# Editing a minibinder against gamma-glutamylcyclotransferase

The target is a gamma-glutamylcyclotransferase from a Rhodobacterales bacterium. Its binding site consists mainly of the N-terminal strand and neighbouring strands, bordered by loops and a short stretch of helix. All structures and outcomes here are computed predictions, untested by experiment.

Target sequence: MKNNTYTFYFAYGSNMNQEQMEYRCLNSRPLGKVSLLGYRFIINSRGVATIIPHNYSTVNGVLWLINLKHELTLDYFEGVKKKIYFKKYCYITYLNQRVLSLVYIAFNKVIGNPRKGYLEKVIDGAKSFNAKKKWINELKNWQK

Starting minibinder, 77 residues: MNEDEIIDLVLRLILEVLSNNNDDDDDDDGAVVGVFDDDGSRLFFVVIRGGRITIYTFDNIEELRKTIKEYFKKKKE

Modelled complex:
């Protein structure tokens, strides 16, 4: 008997960038563009992306299928042990079904400006998954 | 079947099971799927718990049967 464990992972920030995700999580599987309802995308005061609850708002991102090793690696990069981001499970609609998905959310909810080069990585990732032009323009508005 | 083909099959089966569930209690835990390949090369047992999908593969049906029995025995306790 052999086993493998997987989870759905919703990425809305720099982990939409396929080169970065390949580096961090070799052989993770992108499932395509998806949306998270009831949240709003922000750049926080540390210059990185997070989401905050907000009625009538939607965050667009990418759903990944990741294994347990990938999740441990992401926990490290997201600084979960250092309380930079925390883990939450949210329902994401994928192929007309609600699937329970891992989401990383920053403790820092103070709005700020993006770090140099960060937002370009987010936008490049979103474009590579054919994100809607309206969403790309919303992301670009954070650049000022 | 290779690992990617197994994952694709399991994803499809999970989505089909979820589409047939009309219960709104949001308890997705403990879903169990047993799958046989037509050529008998691979046997699967899939557990969904707490947002995690565990795929067990077996070389023979006796191992599969034993694992399913142990899983449901533990769940009763």
């Amino acid at each position: 008997m052999k086993n493998n464990t997987y989870t759905f992972y919703f990425a809305y920030g720099s982990n939409m960038n396929q080169e970065q995700m390949e580096y961090r999580c070799l052989n993770s599987r992108p499932l395509g563009k998806v949306s998270l309802l009831g949240y709003r995308f922000i750049i926080n005061s540390r210059g990185v992306a997070t989401i905050i609850p907000h009625n009538y708002s939607t965050v667009n991102g990418v759903l990944w299928l990741i294994n347990l090793k990938h999740e441990l690696t992401l926990d490290y990069f997201e600084g979960v042990k250092k309380k930079i981001y925390f883990k939450k499970y949210c329902y994401i609609t994928y192929l007309n079904q609600r699937v329970l998905s891992l989401v990383y959310i920053a403790f820092n909810k103070v709005i700020g400006n993006p770090r140099k080069g960060y937002l370009e990585k987010v936008i490049d990732g979103a474009k590579s998954f054919n994100a809607k032009k309206k969403w790309i323009n919303e992301l670009k508005n954070w650049q000022k | 079947m290779n690992e990617d083909e197994i994952i694709d099959l399991v994803l499809r089966l999970i989505l089909e099971v979820l589409s047939n569930n009309n219960d709104d209690d949001d308890d997705d835990d403990g879903a169990v799927v047993g799958v046989f390949d037509d050529d008998g090369s691979r046997l699967f047992f899939v557990v969904i718990r707490g947002g995690r999908i565990t795929i067990y593969t077996f070389d023979n049906i006796e191992e599969l049967r034993k694992t399913i029995k142990e899983y449901f025995k533990k769940k009763k306790e």

In the starting model, the binder's third strand paired with the target's K2, N4 and Y6 through backbone hydrogen bonds. Its first helix lay across the target's Y6, F8 and L65, with the binder's D4 and D8 forming salt bridges to the target's R29. Each design was made from the running best and compared with it. Edited positions always belong to the binder.

## The paired strand and the end of the first helix

The first design combined L to Q at position 18 with R to D at position 52. It was predicted to bind more weakly than the running best, and had no reliable pose. The binder's R52 had rested on the target's T5 and L68 and formed a salt bridge with its E71. Aspartate would face that glutamate with a like charge, a plausible cause, though the two edits were not separated.

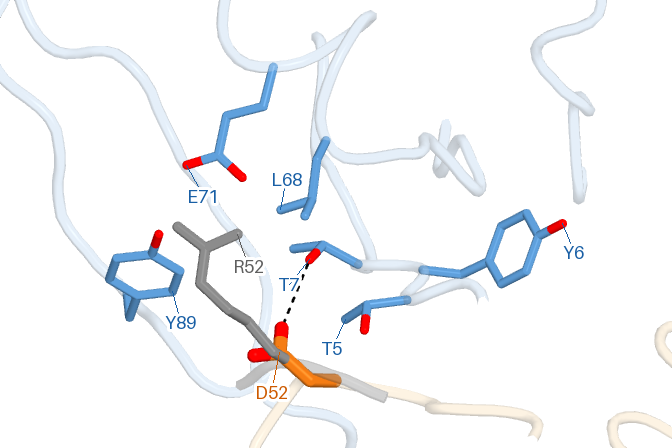
R to D at position 52 near the target's T5, L68 and E71, with the old side chain gray, the new one orange and target residues blue. In every panel, a dashed line is a polar contact in that particular model; only those that persist from model to model count as bonds in the text.

For E to S at position 3, L to M at position 15 and L to A at position 18, the predicted call was no real difference. Serine lost the hydrogen bond to the target's Y6. Methionine kept the target's L95 and Q97 but not Y94, while alanine settled against Q97. These helix-end contacts seemed to tolerate some change.

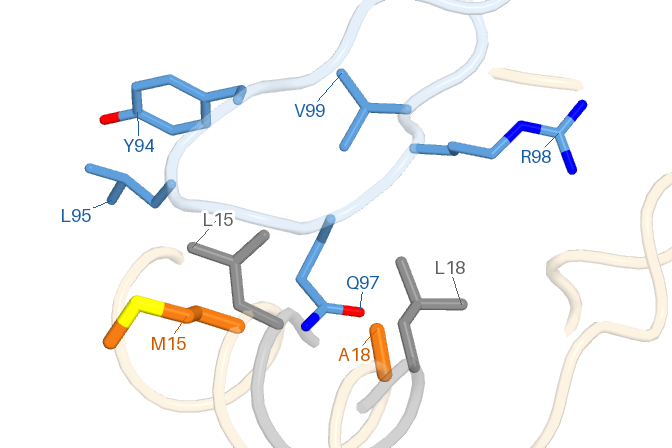
L to M at position 15 and L to A at position 18, near the target's Y94, L95 and Q97.

Carrying G to I at position 51 and T to E at position 57, the modelled complex appeared more stable, and this design became the running best. Glycine had offered only a backbone hydrogen bond to the target's T7. Isoleucine kept it and added packing against the target's T7, Y89 and L100. Position 57 kept its backbone pairing, so the newly covered hydrophobic surface is the likelier explanation.

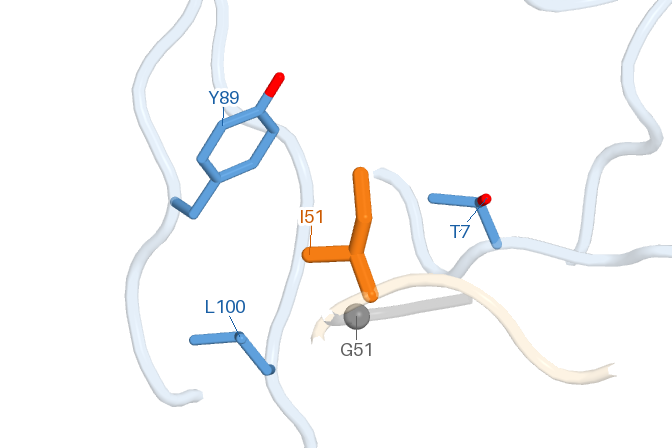
G to I at position 51, beside the target's T7, Y89 and L100.

With I to F at position 14, L to K at position 18 and I to L at position 55, predicted affinity was higher, and all three edits were carried forward. The larger phenylalanine reached the target's V99 as well as F8. Lysine lay along the target's Q97 and hydrogen-bonded to the backbone of R98, which a leucine side chain cannot do. Leucine at 55 kept the strand pairing but lost contact with the target's Y6. No single edit can take the credit.

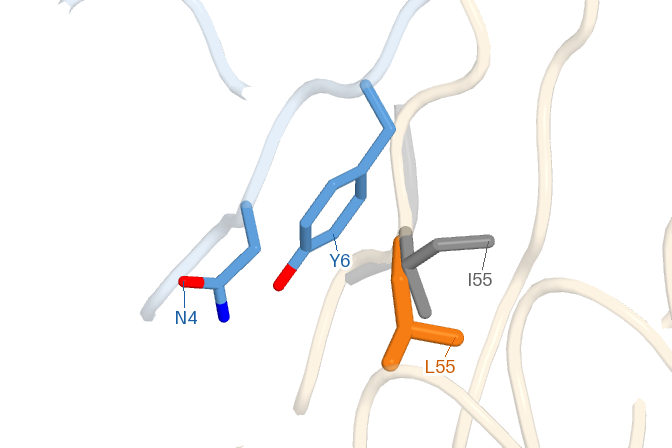
I to L at position 55, near the target's N4 and Y6.

## The helix face and the loop before the strand

Predicted affinity for the design with L to N at position 11 and I to V at position 51 went down sharply. The binder's L11 had nestled among the target's F8, L31 and L65, whereas the polar asparagine turned to Y94 and L95. Valine kept only the target's Y89, and the binder's D8 lost its salt bridge. Both edits probably left hydrophobic surface poorly covered.

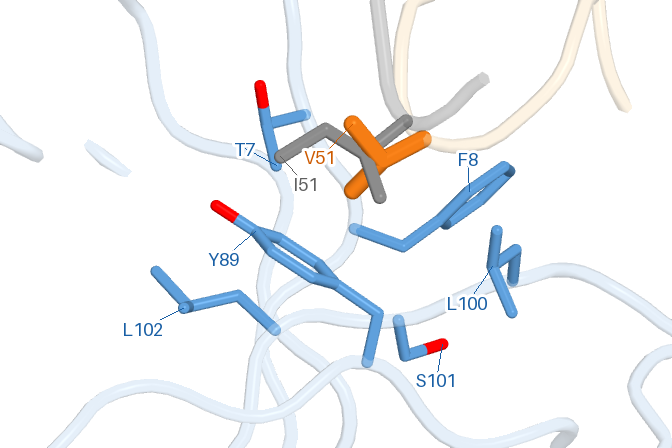
I to V at position 51, near the target's T7, Y89 and L100.

I to K at position 6 and G to V at position 34 made a binder expected to stick about as tightly as before. Lysine only grazed the target's N4 and Y6, where isoleucine had packed, suggesting that this packing was dispensable. Position 34 had no lasting target contact with either residue.

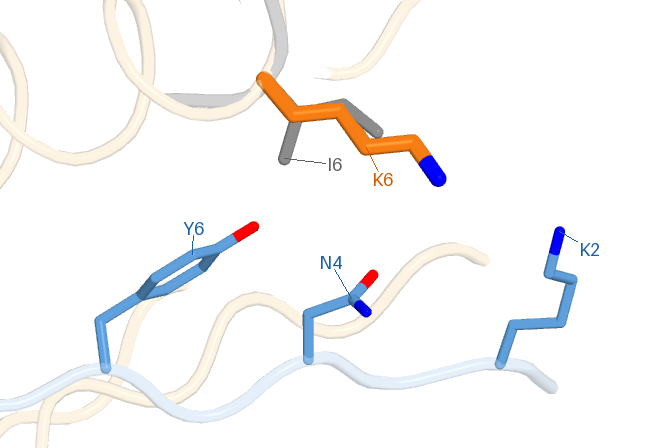
I to K at position 6, near the target's K2, N4 and Y6.

The next design had D to Q at position 4, L to A at position 11 and K to I at position 18. It was predicted to bind more weakly. Neutral glutamine gave up the salt bridge to the target's R29, alanine reached only its L31, and isoleucine lost the hydrogen bond to its R98 backbone. Any of these losses could have contributed.

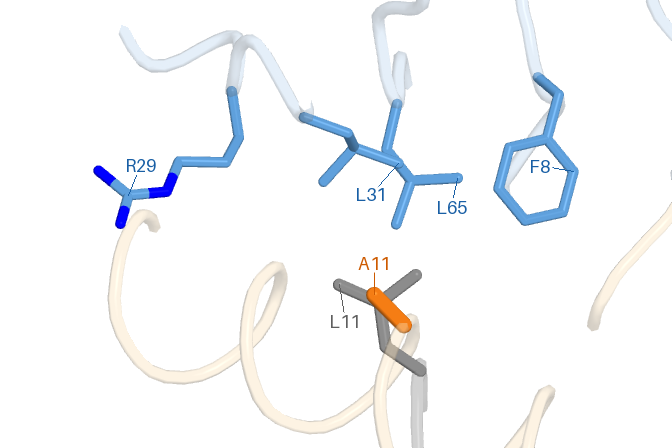
L to A at position 11, facing the target's F8, L31 and L65.

For E to R at position 3, F to L at position 14 and E to I at position 57, the predicted call was much worse. Arginine gained a hydrogen bond to the target's N27, and position 57 stayed paired. However, leucine fell short of the target's V99, and the binder's I7 and L11 lost some packing. One new polar contact apparently could not offset a looser helix.

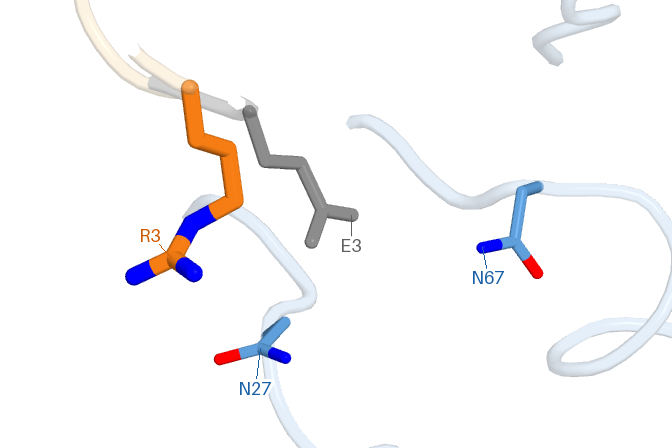
E to R at position 3, near the target's N27 and N67.

## Around the target's N-terminal strand

Carrying F to V at position 14, G to I at position 50 and R to M at position 52, the modelled complex appeared far less stable. No dependable pose emerged, so only the old contacts offer clues. Valine is much smaller than the ring that had spanned the target's F8 and V99, and methionine cannot form a salt bridge with its E71. Replacing glycine may also have strained the loop.

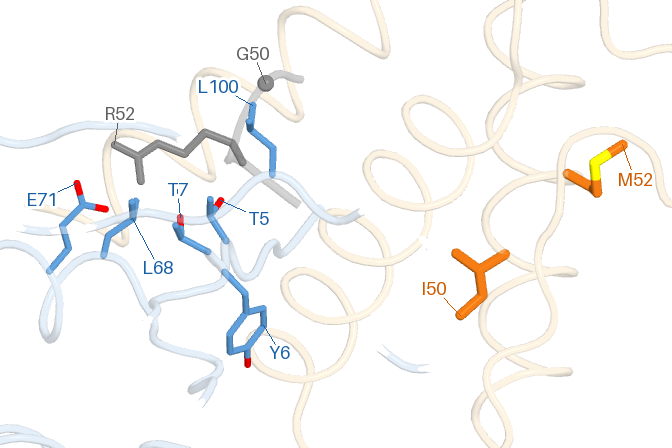
R to M at position 52 and G to I at position 50, laid onto the earlier pose near the target's T5, E71 and L100.

With V to N at position 10 and E to R at position 63, predicted affinity was far lower, and the binder's placement was uncertain. Valine had packed against the target's Y6, a role less suited to polar asparagine. Glutamate had hydrogen-bonded to the backbone of the target's M1, where arginine would bring the opposite charge.

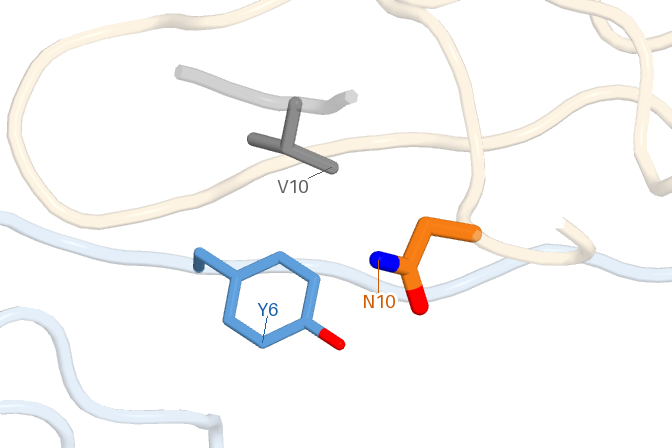
V to N at position 10, laid onto the earlier pose beside the target's Y6.

Predicted affinity for I to N at position 51, I to V at position 53 and L to I at position 55 together fell steeply. The backbone hydrogen bonds survived, but asparagine no longer packed on the target's T7 and put a polar group beside Y89 and L100. Isoleucine at 55 regained the target's Y6, while the binder's I6 and V10 lost it and F14 lost the target's F8. The helix may have been unseated.

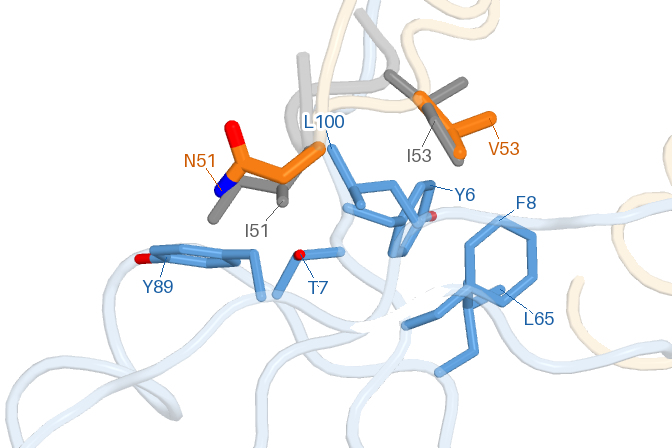
I to N at position 51 and I to V at position 53, near the target's F8, Y89 and L100.

Put simply, I to Y at position 7, I to S at position 51 and I to L at position 53 made a binder expected to stick far less tightly. Tyrosine added contact with the target's L65, and leucine with its Y6. Serine, small and polar, stopped packing on the target's T7, and the binder's R52 lost its hydrogen bond there. Extra contacts did not guarantee a better fit.

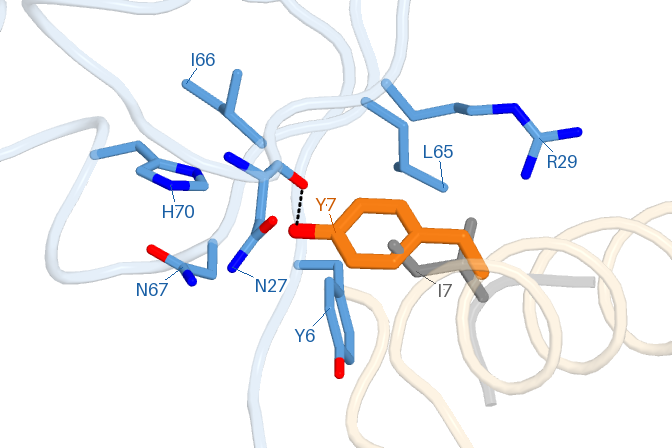
I to Y at position 7, near the target's Y6, R29 and L65.

Another design brought together T to G at position 54, L to W at position 55 and E to M at position 63. It was predicted to bind far more weakly, with no trustworthy pose. Glycine favors strands poorly and lacks the side chain that had touched the target's N3 and hydrogen-bonded to T5. Tryptophan may have crowded the pairing, and methionine could not replace glutamate's bond to the target's M1.

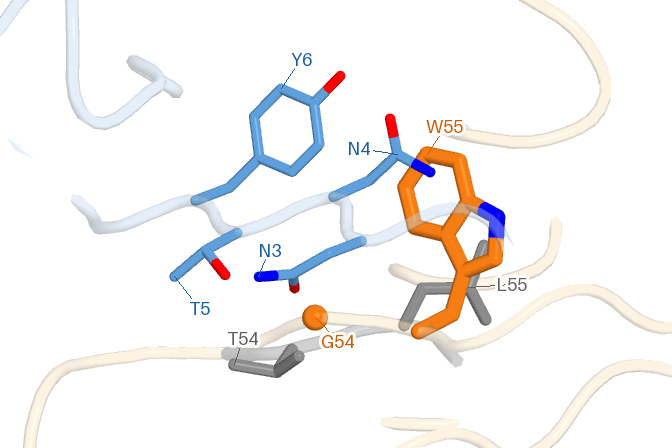
L to W at position 55 and T to G at position 54, along the target's N3 to Y6.

For I to L at position 6, S to D at position 19 and L to Q at position 55, the predicted call was much worse. Leucine at 6 loosened against the target's N4 and Y6, and position 19 still only brushed its Q97. Glutamine even added a hydrogen bond to the target's N4. These contacts do not explain so large a drop.

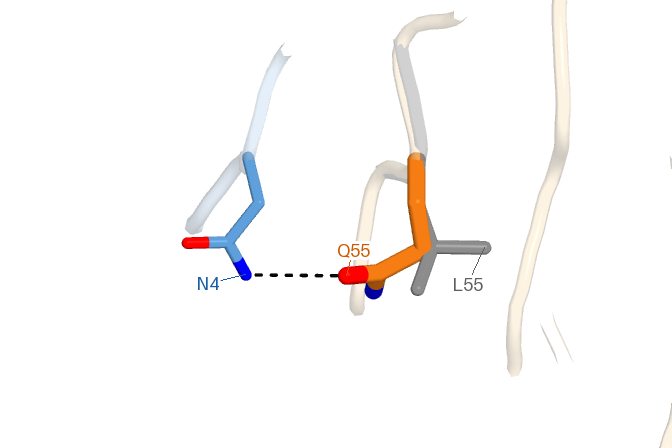
L to Q at position 55, beside the target's N4.

Carrying I to Y at position 6, I to W at position 7 and I to Y at position 53, the modelled complex appeared far less stable and had no well-defined pose. All three isoleucines had sat on or next to the target's Y6. Putting large rings in their place may have overfilled the space where helix and strand meet.

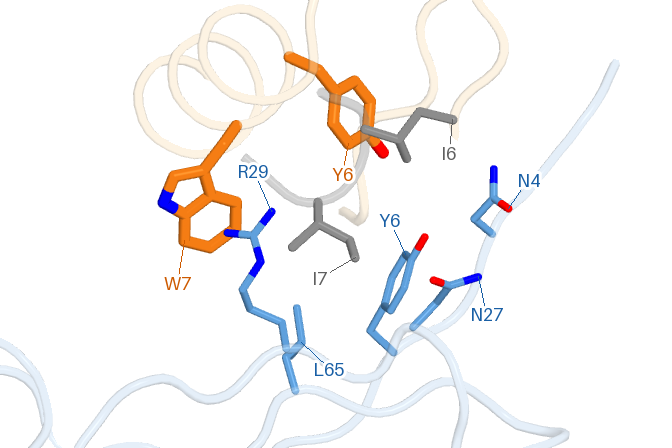
I to W at position 7 and I to Y at position 6, laid onto the earlier pose near the target's Y6, R29 and L65.

## The first helix and the interface rim

With E to V at position 3, D to E at position 4 and L to F at position 11, predicted affinity was far lower. Valine rested on the target's N27. Glutamate kept the negative charge yet lost the salt bridge to the target's R29, suggesting that length mattered too. Phenylalanine kept the target's F8 but traded L31 and L65 for Y94 and L95, perhaps because it did not fit leucine's place.

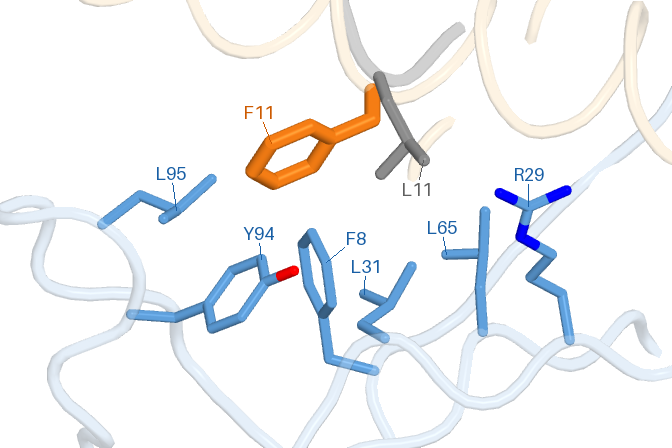
L to F at position 11, among the target's F8, L31, L65, Y94 and L95.

Predicted affinity for L to F at position 15, D to N at position 27 and E to D at position 57 together dropped greatly, and the pose was unresolved. A rigid ring may have fitted poorly where leucine had met the target's Q97. Aspartate, a weak strand former, may have disturbed pairing with the target's K2. Position 27 had scarcely touched the target.

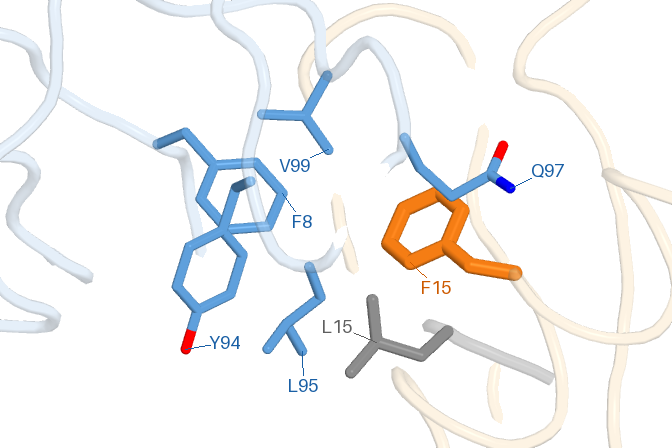
L to F at position 15, near the target's Y94, L95 and Q97.

I to V at position 6 and I to V at position 53 made a binder expected to stick much as before. Both valines preserved the old contacts, including position 53's packing on the target's F8. This suggests that valine at 53 was not the main problem when it accompanied edits at 51 and 55.

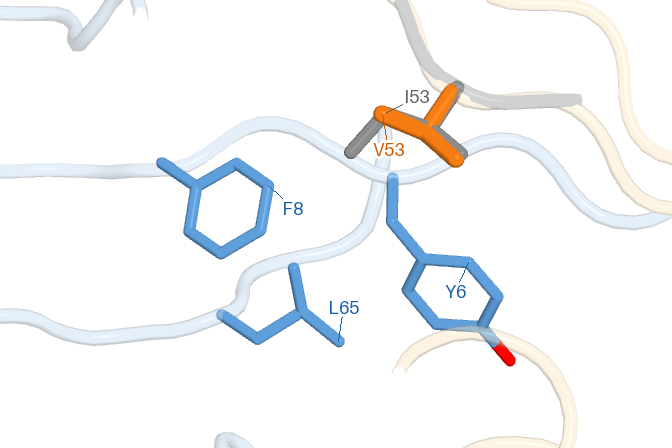
I to V at position 53, near the target's Y6, F8 and L65.

A further design combined I to K at position 6, D to I at position 29 and I to V at position 68. It was predicted to bind more strongly and became the running best. Lysine again only skimmed the target's N4 and Y6, and positions 29 and 68 made no lasting target contact. Elsewhere, the binder's L15 gained packing on the target's L95, and its D25 formed a salt bridge with the target's R98. Since lysine at 6 had appeared in a design with no gain, an indirect effect of the other edits is plausible, though unproven.

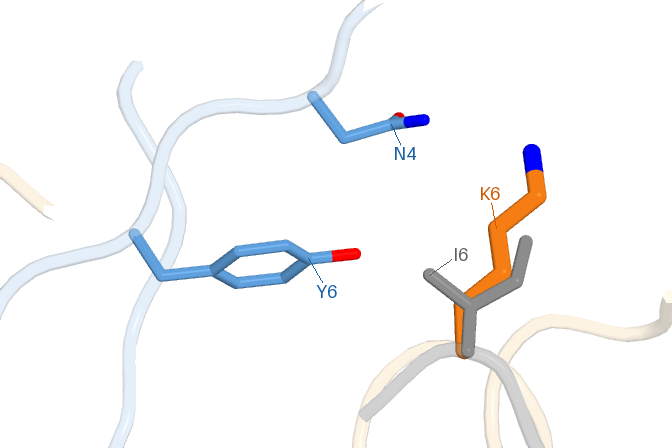
I to K at position 6, beside the target's N4 and Y6.

## What this target wants from a binder

That last design was the overall best, with a confidently modelled interface and predicted binding far stronger than at the start. It carried the edits to K6, F14, K18, I29, I51, L55, E57 and V68.

Final sequence: MNEDEKIDLVLRLFLEVKSNNNDDDDDDIGAVVGVFDDDGSRLFFVVIRGIRITLYEFDNIEELRKTVKEYFKKKKE

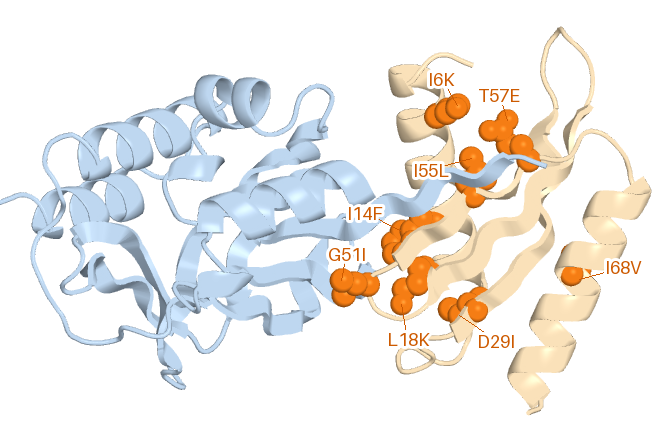
The final complex, with the target pale blue, the binder pale orange and side chains that differ from the start as orange spheres.

The predictions favor a binder strand, positions 53 to 57, paired with the target's N-terminal strand, with isoleucine or valine at 53, threonine at 54 and leucine at 55. Just before it, they favor isoleucine at 51 against the target's T7, Y89 and L100, and arginine at 52 facing its E71.

On the helix, they favor compact hydrophobic side chains at 7 and 10 over the target's Y6, leucine at 11 among its F8, L31 and L65, and phenylalanine at 14 spanning its F8 and V99. Around that core, the favored design has aspartates at 4 and 8 for the target's R29, lysine at 18 for its R98 backbone, and glutamate at 63 for its M1. Position 6 appears tolerant.

Because edits came in groups, the warnings are inferences. The predictions argue against polar residues at 10, 11 and 51, smaller side chains at 11, 14 and 51, removing the positive charge at 52, and crowding large rings into positions 7, 11, 15, 53 or 55.